Researcher: A methionine sits among aromatic and aliphatic side chains on the strands of our target, CST complex subunit TEN1 isoform X2 from Neognathae. The binder is a nanobody, numbered sequentially rather than by an antibody scheme.

Target: MAQRRWCEMLPNAGVYYFPWEINSSVPEGEALRTFGRLCCYDLARSEAVLTAQHHTTQYRVCVDTKFVEPFQAQLGSLYMVLGEVEHREETSCSYSQVRVL

Starting binder: QVQLVESGGGLVQPGGSLRLSCAASGSIFKYNLRGWYRQAPGKQRELVAHIFSDGSTRYADSVKGRFTISRDNAKNTVYLQMNSLKPEDTAVYYCNEFAFELPGGILPVPPGGESWGQGTQVTVSS

Predicted starting complex, target first:
Amino acid sequence: MAQRRWCEMLPNAGVYYFPWEINSSVPEGEALRTFGRLCCYDLARSEAVLTAQHHTTQYRVCVDTKFVEPFQAQLGSLYMVLGEVEHREETSCSYSQVRVL
Amino acid sequence: QVQLVESGGGLVQPGGSLRLSCAASGSIFKYNLRGWYRQAPGKQRELVAHIFSDGSTRYADSVKGRFTISRDNAKNTVYLQMNSLKPEDTAVYYCNEFAFELPGGILPVPPGGESWGQGTQVTVSS
Repeated sequence: MAQRRWCEMLPNAGVYYFPWEINSSVPEGEALRTFGRLCCYDLARSEAVLTAQHHTTQYRVCVDTKFVEPFQAQLGSLYMVLGEVEHREETSCSYSQVRVL
Repeated sequence: QVQLVESGGGLVQPGGSLRLSCAASGSIFKYNLRGWYRQAPGKQRELVAHIFSDGSTRYADSVKGRFTISRDNAKNTVYLQMNSLKPEDTAVYYCNEFAFELPGGILPVPPGGESWGQGTQVTVSS
């Protein structure tokens, strides 16, 4: 519901980023599009992980699916994501994720 | 189903230019990510450039500043302008499309939404 309204209000929303470009230098709350292959999904935490290859390195993008649940994850499938960047600090580390809108 | 046909490949001297074309036909999706990939002998296929249906572009570092991806939505065609070509650009160039039914959220590529052309050879030699 909220996802559809957001897209209707911002039809060209989000700069396209390669997954490996999403890091702490991207402003908090910036709308972006990215792309990757779904490697895992934790329903209880509403967390998905997309992967992408850059040169010889596989990069991971953490995706918060909270606002689009229920989410029918198809592991191994290629996904396009439109969301907002969130920078998080948990326990012993910090990381960036994309909150799906 | 979308069918993709590449053209414009060939033999060129270092420092030269080529323009590749990728015409799409069949069931055209409004929201799509079109791109060019290349595969050199003995190497894995690598991304060269992407262009989304709204015109947004991204480039591999190795071609940034030398290559330009563009699209003509009226002709359903994507172009790759390759300037200042180097021998290391020698490869088979493939265009592709990842199609989406909606503009946002988190959506998988639907069945039949991943399409690849058969490739066009680009050879840069002195």

How do they meet?

Modeller: The binder's CDR3 pairs its backbone with that methionine, target M80, and its neighbours L78 and L82. CDR2 reaches target Y16, E21 and R33. All structures and binding effects here are a model's plausible guesses, not measurements. Each variant builds on the best design so far, the template.

Researcher: What does F100Y in CDR3 do?

Modeller: Predicted affinity is lower. The phenylalanine rests against target M80, and the variant cannot be placed reliably. The added hydroxyl may suit that nonpolar spot poorly.

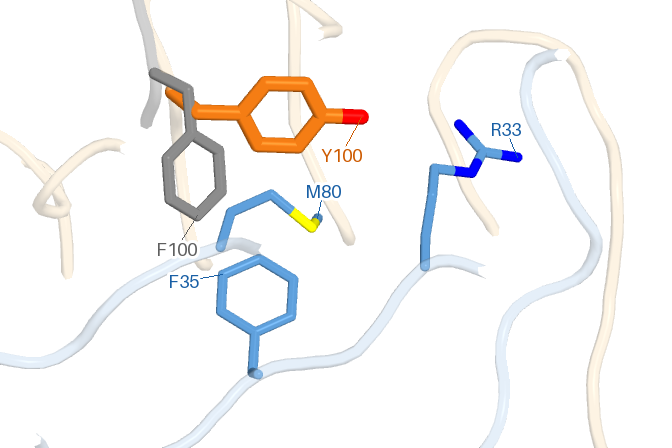
F100Y, with the old side chain gray, the new one orange, and target R33, F35 and M80 blue. Each close-up shows one of several predicted models, with close polar atoms joined by dashes; the discussion ignores those that don't recur across predictions.

Researcher: And F52Q in CDR2?

Modeller: Predicted binding is reduced. The ring lies against target R33 and M80, and polar glutamine presumably replaces it poorly, though the variant's placement is uncertain.

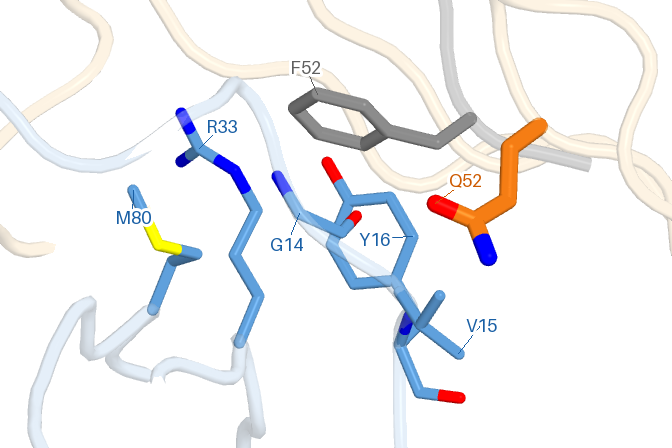
F52Q with target Y16, R33 and M80.

Researcher: What about F98L, G105S and P108G together in CDR3?

Modeller: Predicted binding is unchanged. Leucine keeps target F35 but loses L78, and glycine gives up most of proline's contact with target Q74 and Y79. Serine adds a hydrogen bond to the backbone of target L101, so gains may offset losses. The template stays.

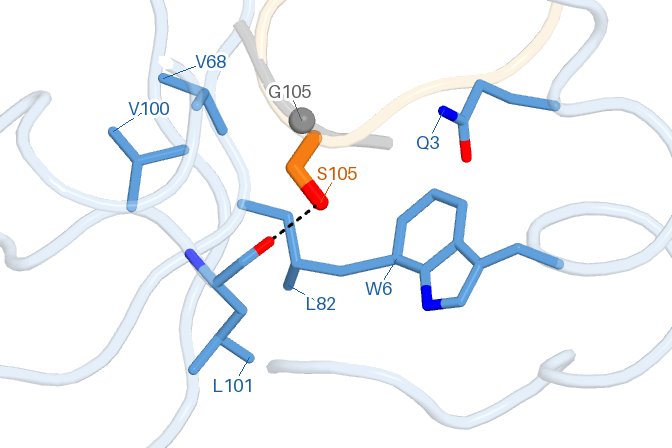
G105S with target L82, V100 and L101.

Researcher: And G105Y alone?

Modeller: Predicted affinity is about the same. The backbone bond to target L82 survives, and the ring meets target L82 and L101 without evident benefit.

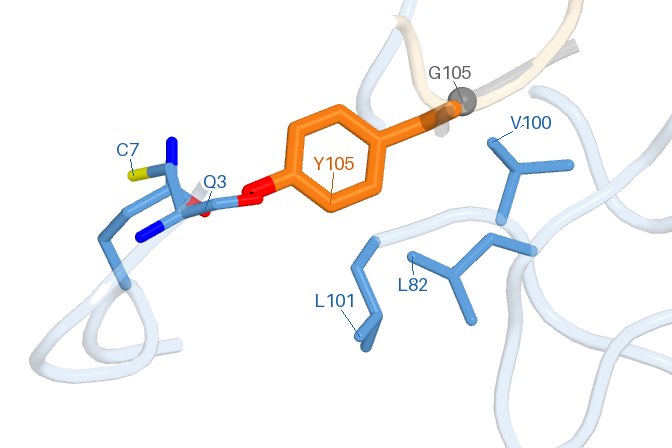
G105Y with target L82, V100 and L101.

Researcher: Suppose R58S in CDR2 comes with F100W and P108F?

Modeller: Predicted affinity is far lower, and no dependable arrangement emerges. Binder R58 normally bonds to the backbone of target Y16 and forms a salt bridge with target E21. Serine lacks that reach and charge, but either enlarged CDR3 residue could also be responsible.

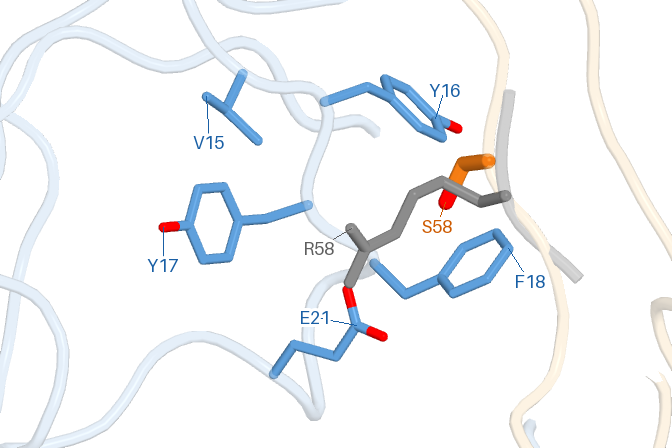
R58S with target Y16, F18 and E21.

Researcher: How do H50L, F52P and D54L fare in CDR2?

Modeller: They leave predicted binding unchanged. The hydrogen bond to target Y16 and salt bridge to target R33 disappear. Instead, binder L50 meets target F18, proline meets target Y16, and the backbone of binder P103 bonds to target R33, perhaps compensating.

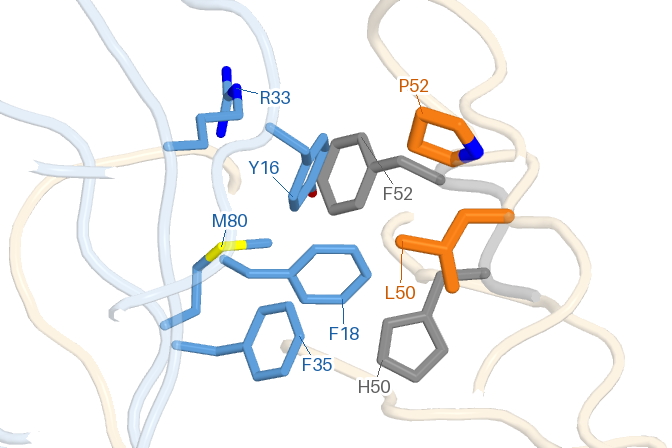
H50L and F52P with target Y16, F18 and R33.

Researcher: What about F52R and D54W, with I106L in CDR3?

Modeller: Predicted binding is greatly reduced, with no trustworthy pose. The edits put a positive charge near target R33 and remove its acidic partner. They also reshape the side chain nestled among target F71, Y79, V81 and V100. Any of these could contribute.

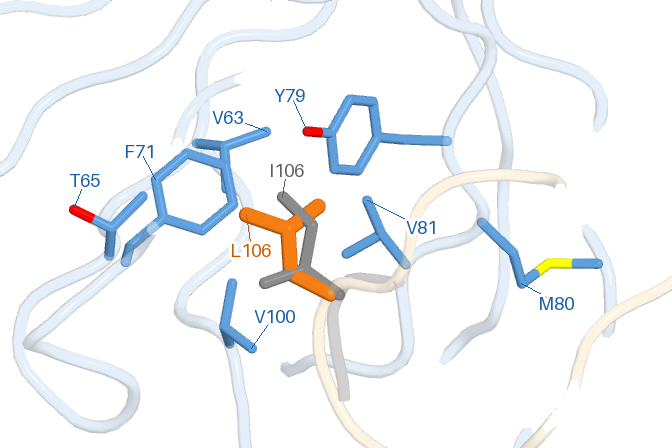
I106L with target F71, Y79, V81 and V100.

Researcher: And H50Y by itself?

Modeller: Predicted affinity is lower. Histidine bonds to target Y16 and touches target F35. Since leucine is tolerated in combination, tyrosine may simply be too large, although there is no reliable structure to confirm it.

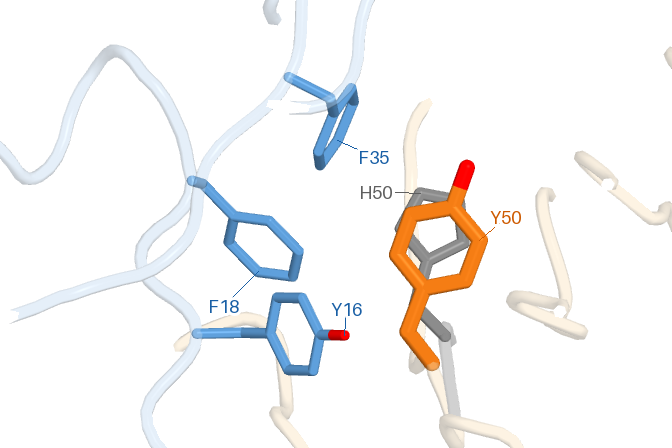
H50Y with target Y16, F18 and F35.

Researcher: What happens with R58Y?

Modeller: It reduces predicted binding and leaves the pose uncertain. Arginine stretches along target Y16 and F18 to E21, a path that a rigid, neutral ring may be unable to follow.

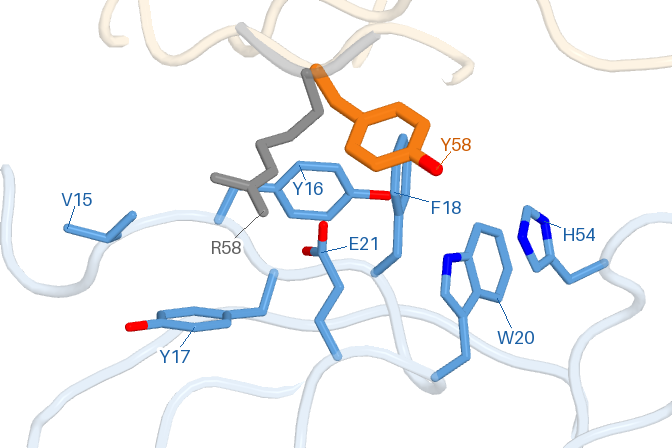
R58Y, laid onto the earlier design's pose, with target Y16, F18 and E21.

Researcher: And L33K in CDR1?

Modeller: Predicted affinity is lower. Leucine sits against target Y16, F35 and M80. The variant has no clear placement, but burying a charge there is probably costly.

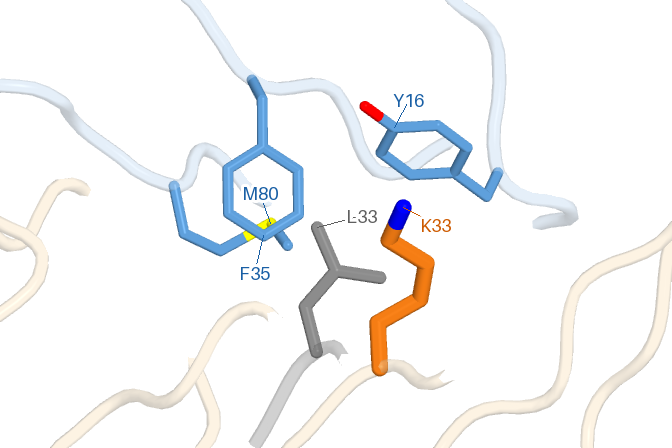
L33K with target Y16, F35 and M80.

Researcher: What do F98I, G105S and L107M do together?

Modeller: Predicted binding is essentially unchanged. Isoleucine keeps target L78 but loses F35, serine again bonds to target L101, and methionine preserves the backbone pairing with target M80. Binder H50 loses its bond to target Y16, and the changes seem to balance.

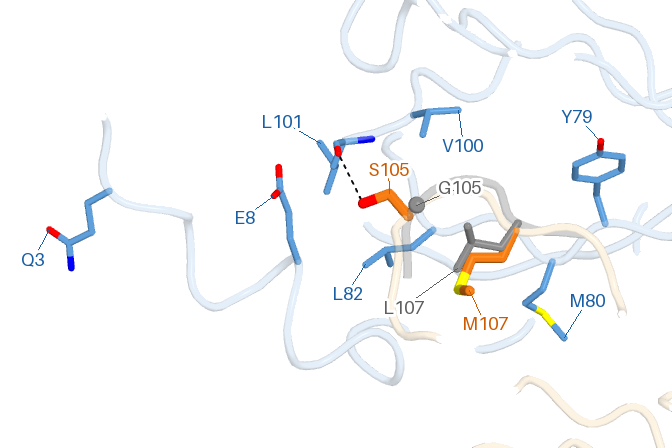
G105S and L107M with target M80, L82 and L101.

Researcher: How about R58M, P108W and V109M?

Modeller: Predicted affinity stays level. Binder M58 gives up arginine's polar bonds but lies along target Y16, F18 and F35, suggesting that a long, flexible chain can substitute. The CDR3 replacements retain their contacts with target Q74, Y79 and L78.

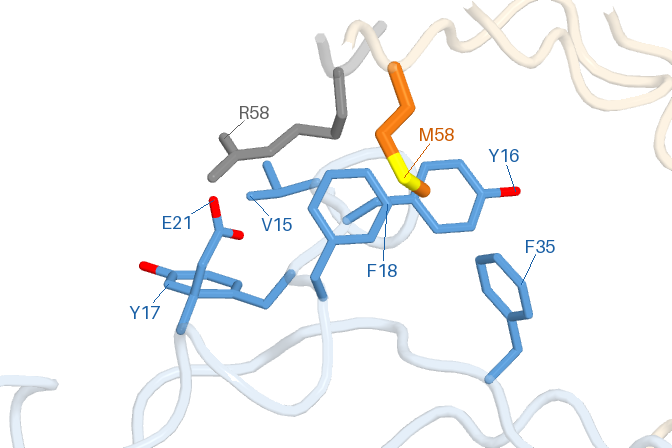
R58M with target Y16, F18, E21 and F35.

Researcher: And F98I alone?

Modeller: Predicted binding is unchanged. Isoleucine reaches target F35 and L78 as phenylalanine does, so a ring seems dispensable here. The starting design remains the template.

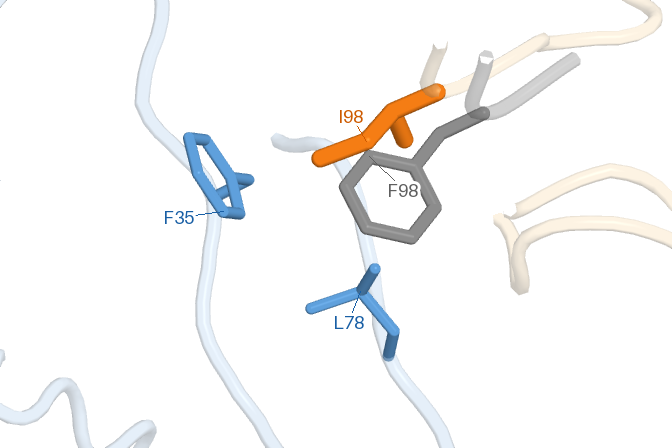
F98I with target F35 and L78.

Researcher: What about F98Y, A99Q and L107Q?

Modeller: Predicted affinity is far higher, and all three edits enter the template. Tyrosine still meets target F35 and L78, binder Q107 keeps the backbone bond to target M80, and binder position 99 has no steady contact before or after.

Elsewhere, target F35 gains binder F100 and loses binder H50, while target R33 trades its salt bridge with binder D54 for a bond to the backbone of binder P103. CDR3 may settle better, but the contacts do not clearly explain so large a gain, and no single edit can be credited.

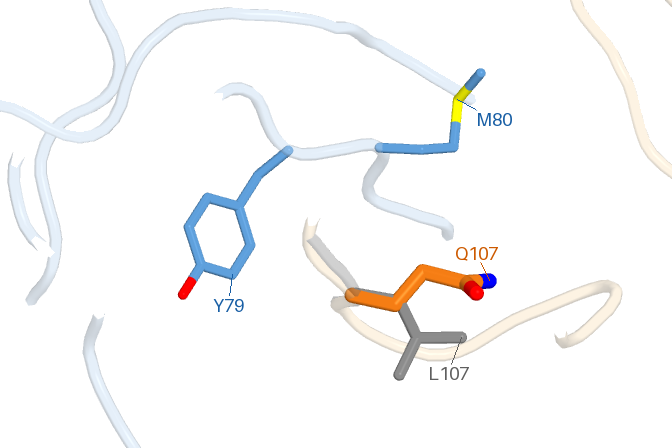
L107Q with target Y79 and M80.

Researcher: From that template, what does Y98V do?

Modeller: Predicted binding is reduced. Valine keeps target L78 but loses F35, probably being too short to span both. A new salt bridge between binder E114 and target R37 does not make up the difference.

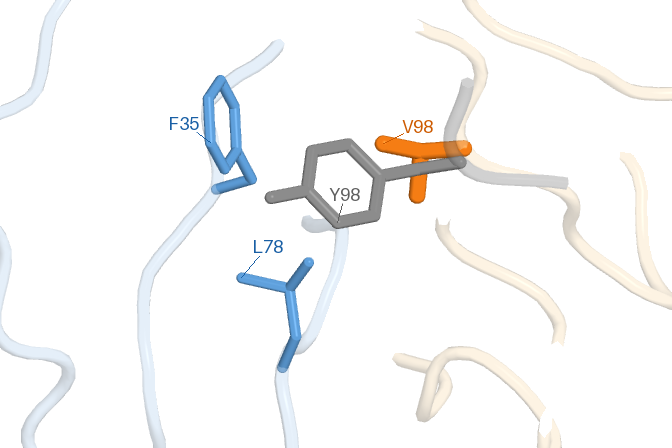
Y98V with target F35 and L78.

Researcher: And L33R?

Modeller: Predicted affinity is much lower. The new arginine touches target F35 but loses Y16 and M80, and binder P103 loses its bond to target R33. As with lysine, charge appears unwelcome on this hydrophobic patch.

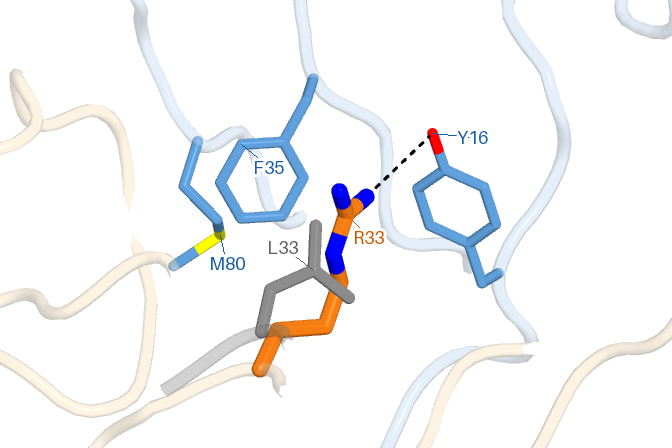
L33R with target Y16, F35 and M80.

Researcher: What about E114L in CDR3?

Modeller: Predicted binding is sharply reduced. Glutamate only grazes target L78, leucine makes no lasting contact, and binder P108 loses target Q74. That hardly explains the drop; the glutamate may support the loop's shape.

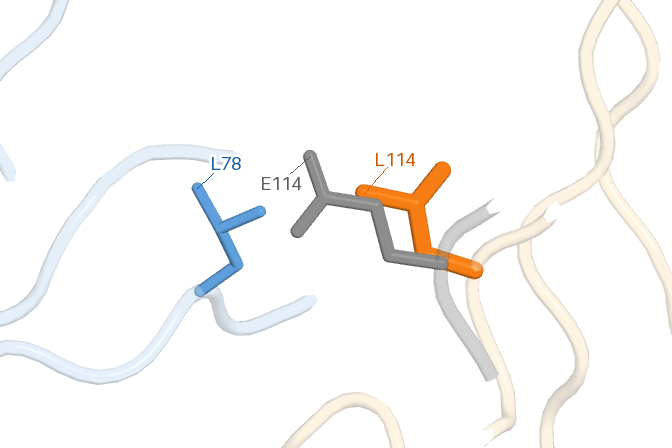
E114L with target L78.

Researcher: And D54E?

Modeller: Predicted binding is improved, so this edit joins the template. Aspartate has no steady partner in this background, whereas glutamate restores the salt bridge to target R33, plausibly through its extra carbon of reach. Binder F52 also gains target Y16, and target M80 exchanges contact with binder L33 for the side of binder Q107.

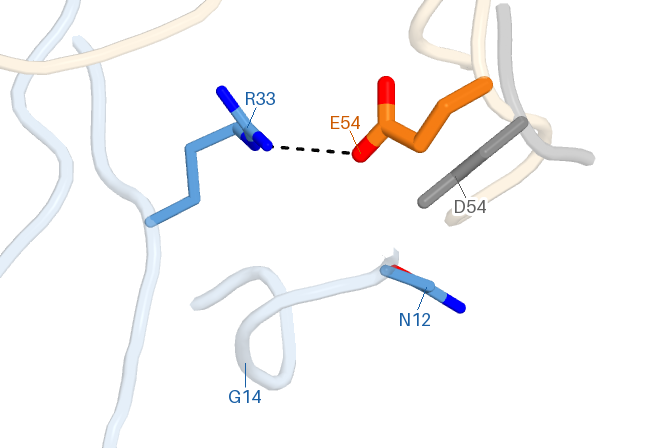
D54E with target N12, G14 and R33.

Researcher: How do F52D and T57V in CDR2 fare with V109M?

Modeller: Predicted affinity is far lower. Aspartate keeps target Y16 but loses R33 and M80, valine loses a faint contact with target Y16, and methionine keeps target L78 but loses F35. The salt bridge from binder E54 also breaks. Replacing a ring with a charge is a plausible cause, though it is not isolated.

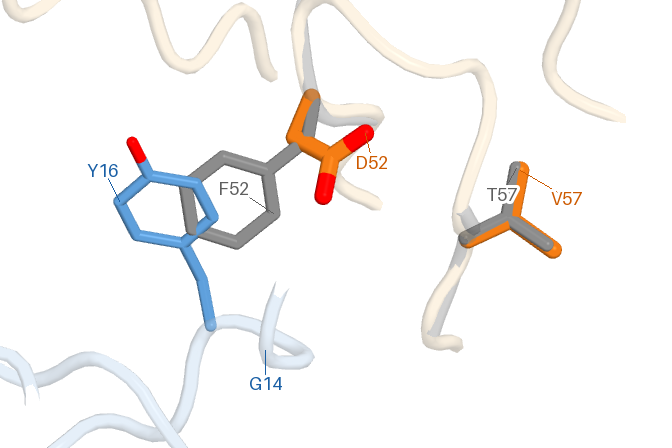
F52D and T57V, with the old binder laid onto the new pose, beside target G14 and Y16.

Researcher: Which design comes out best overall?

Modeller: The one carrying D54E, F98Y, A99Q and L107Q, whose predicted affinity is far higher than the start's.

Final binder: QVQLVESGGGLVQPGGSLRLSCAASGSIFKYNLRGWYRQAPGKQRELVAHIFSEGSTRYADSVKGRFTISRDNAKNTVYLQMNSLKPEDTAVYYCNEYQFELPGGIQPVPPGGESWGQGTQVTVSS

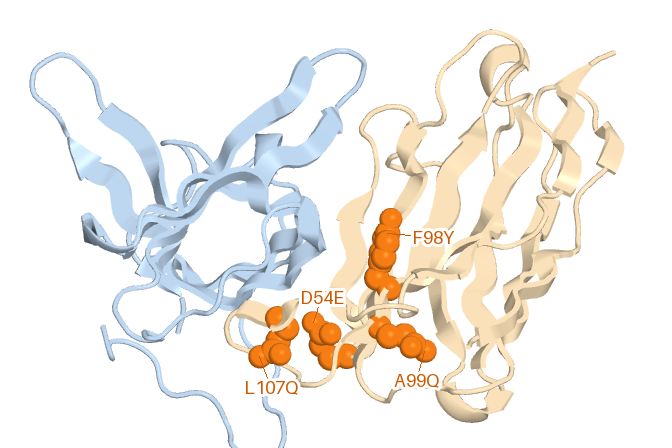
The final complex, with the target pale blue, the binder pale orange and the changed side chains as orange spheres.

Researcher: So what does this target want from a binder?

Modeller: The predictions favor a CDR3 whose backbone at 105, 107 and 109 pairs with target L82, M80 and L78, with binder I106 tucked alongside. Side chains at binder 105 and 107 to 109 can vary. Over target F35, L78 and M80, they favor binder L33, F100 and a residue at 98 large enough to span the first two, here tyrosine accompanied by Q99 and Q107.

In CDR2, they favor modest bulk at 50, a nonpolar residue at 52, glutamate at 54 to reach target R33, and a long, flexible chain at 58. They disfavor positive charge at binder 33, polar or charged residues at 52, tyrosine at 50, 58 or 100, and leucine in place of binder E114.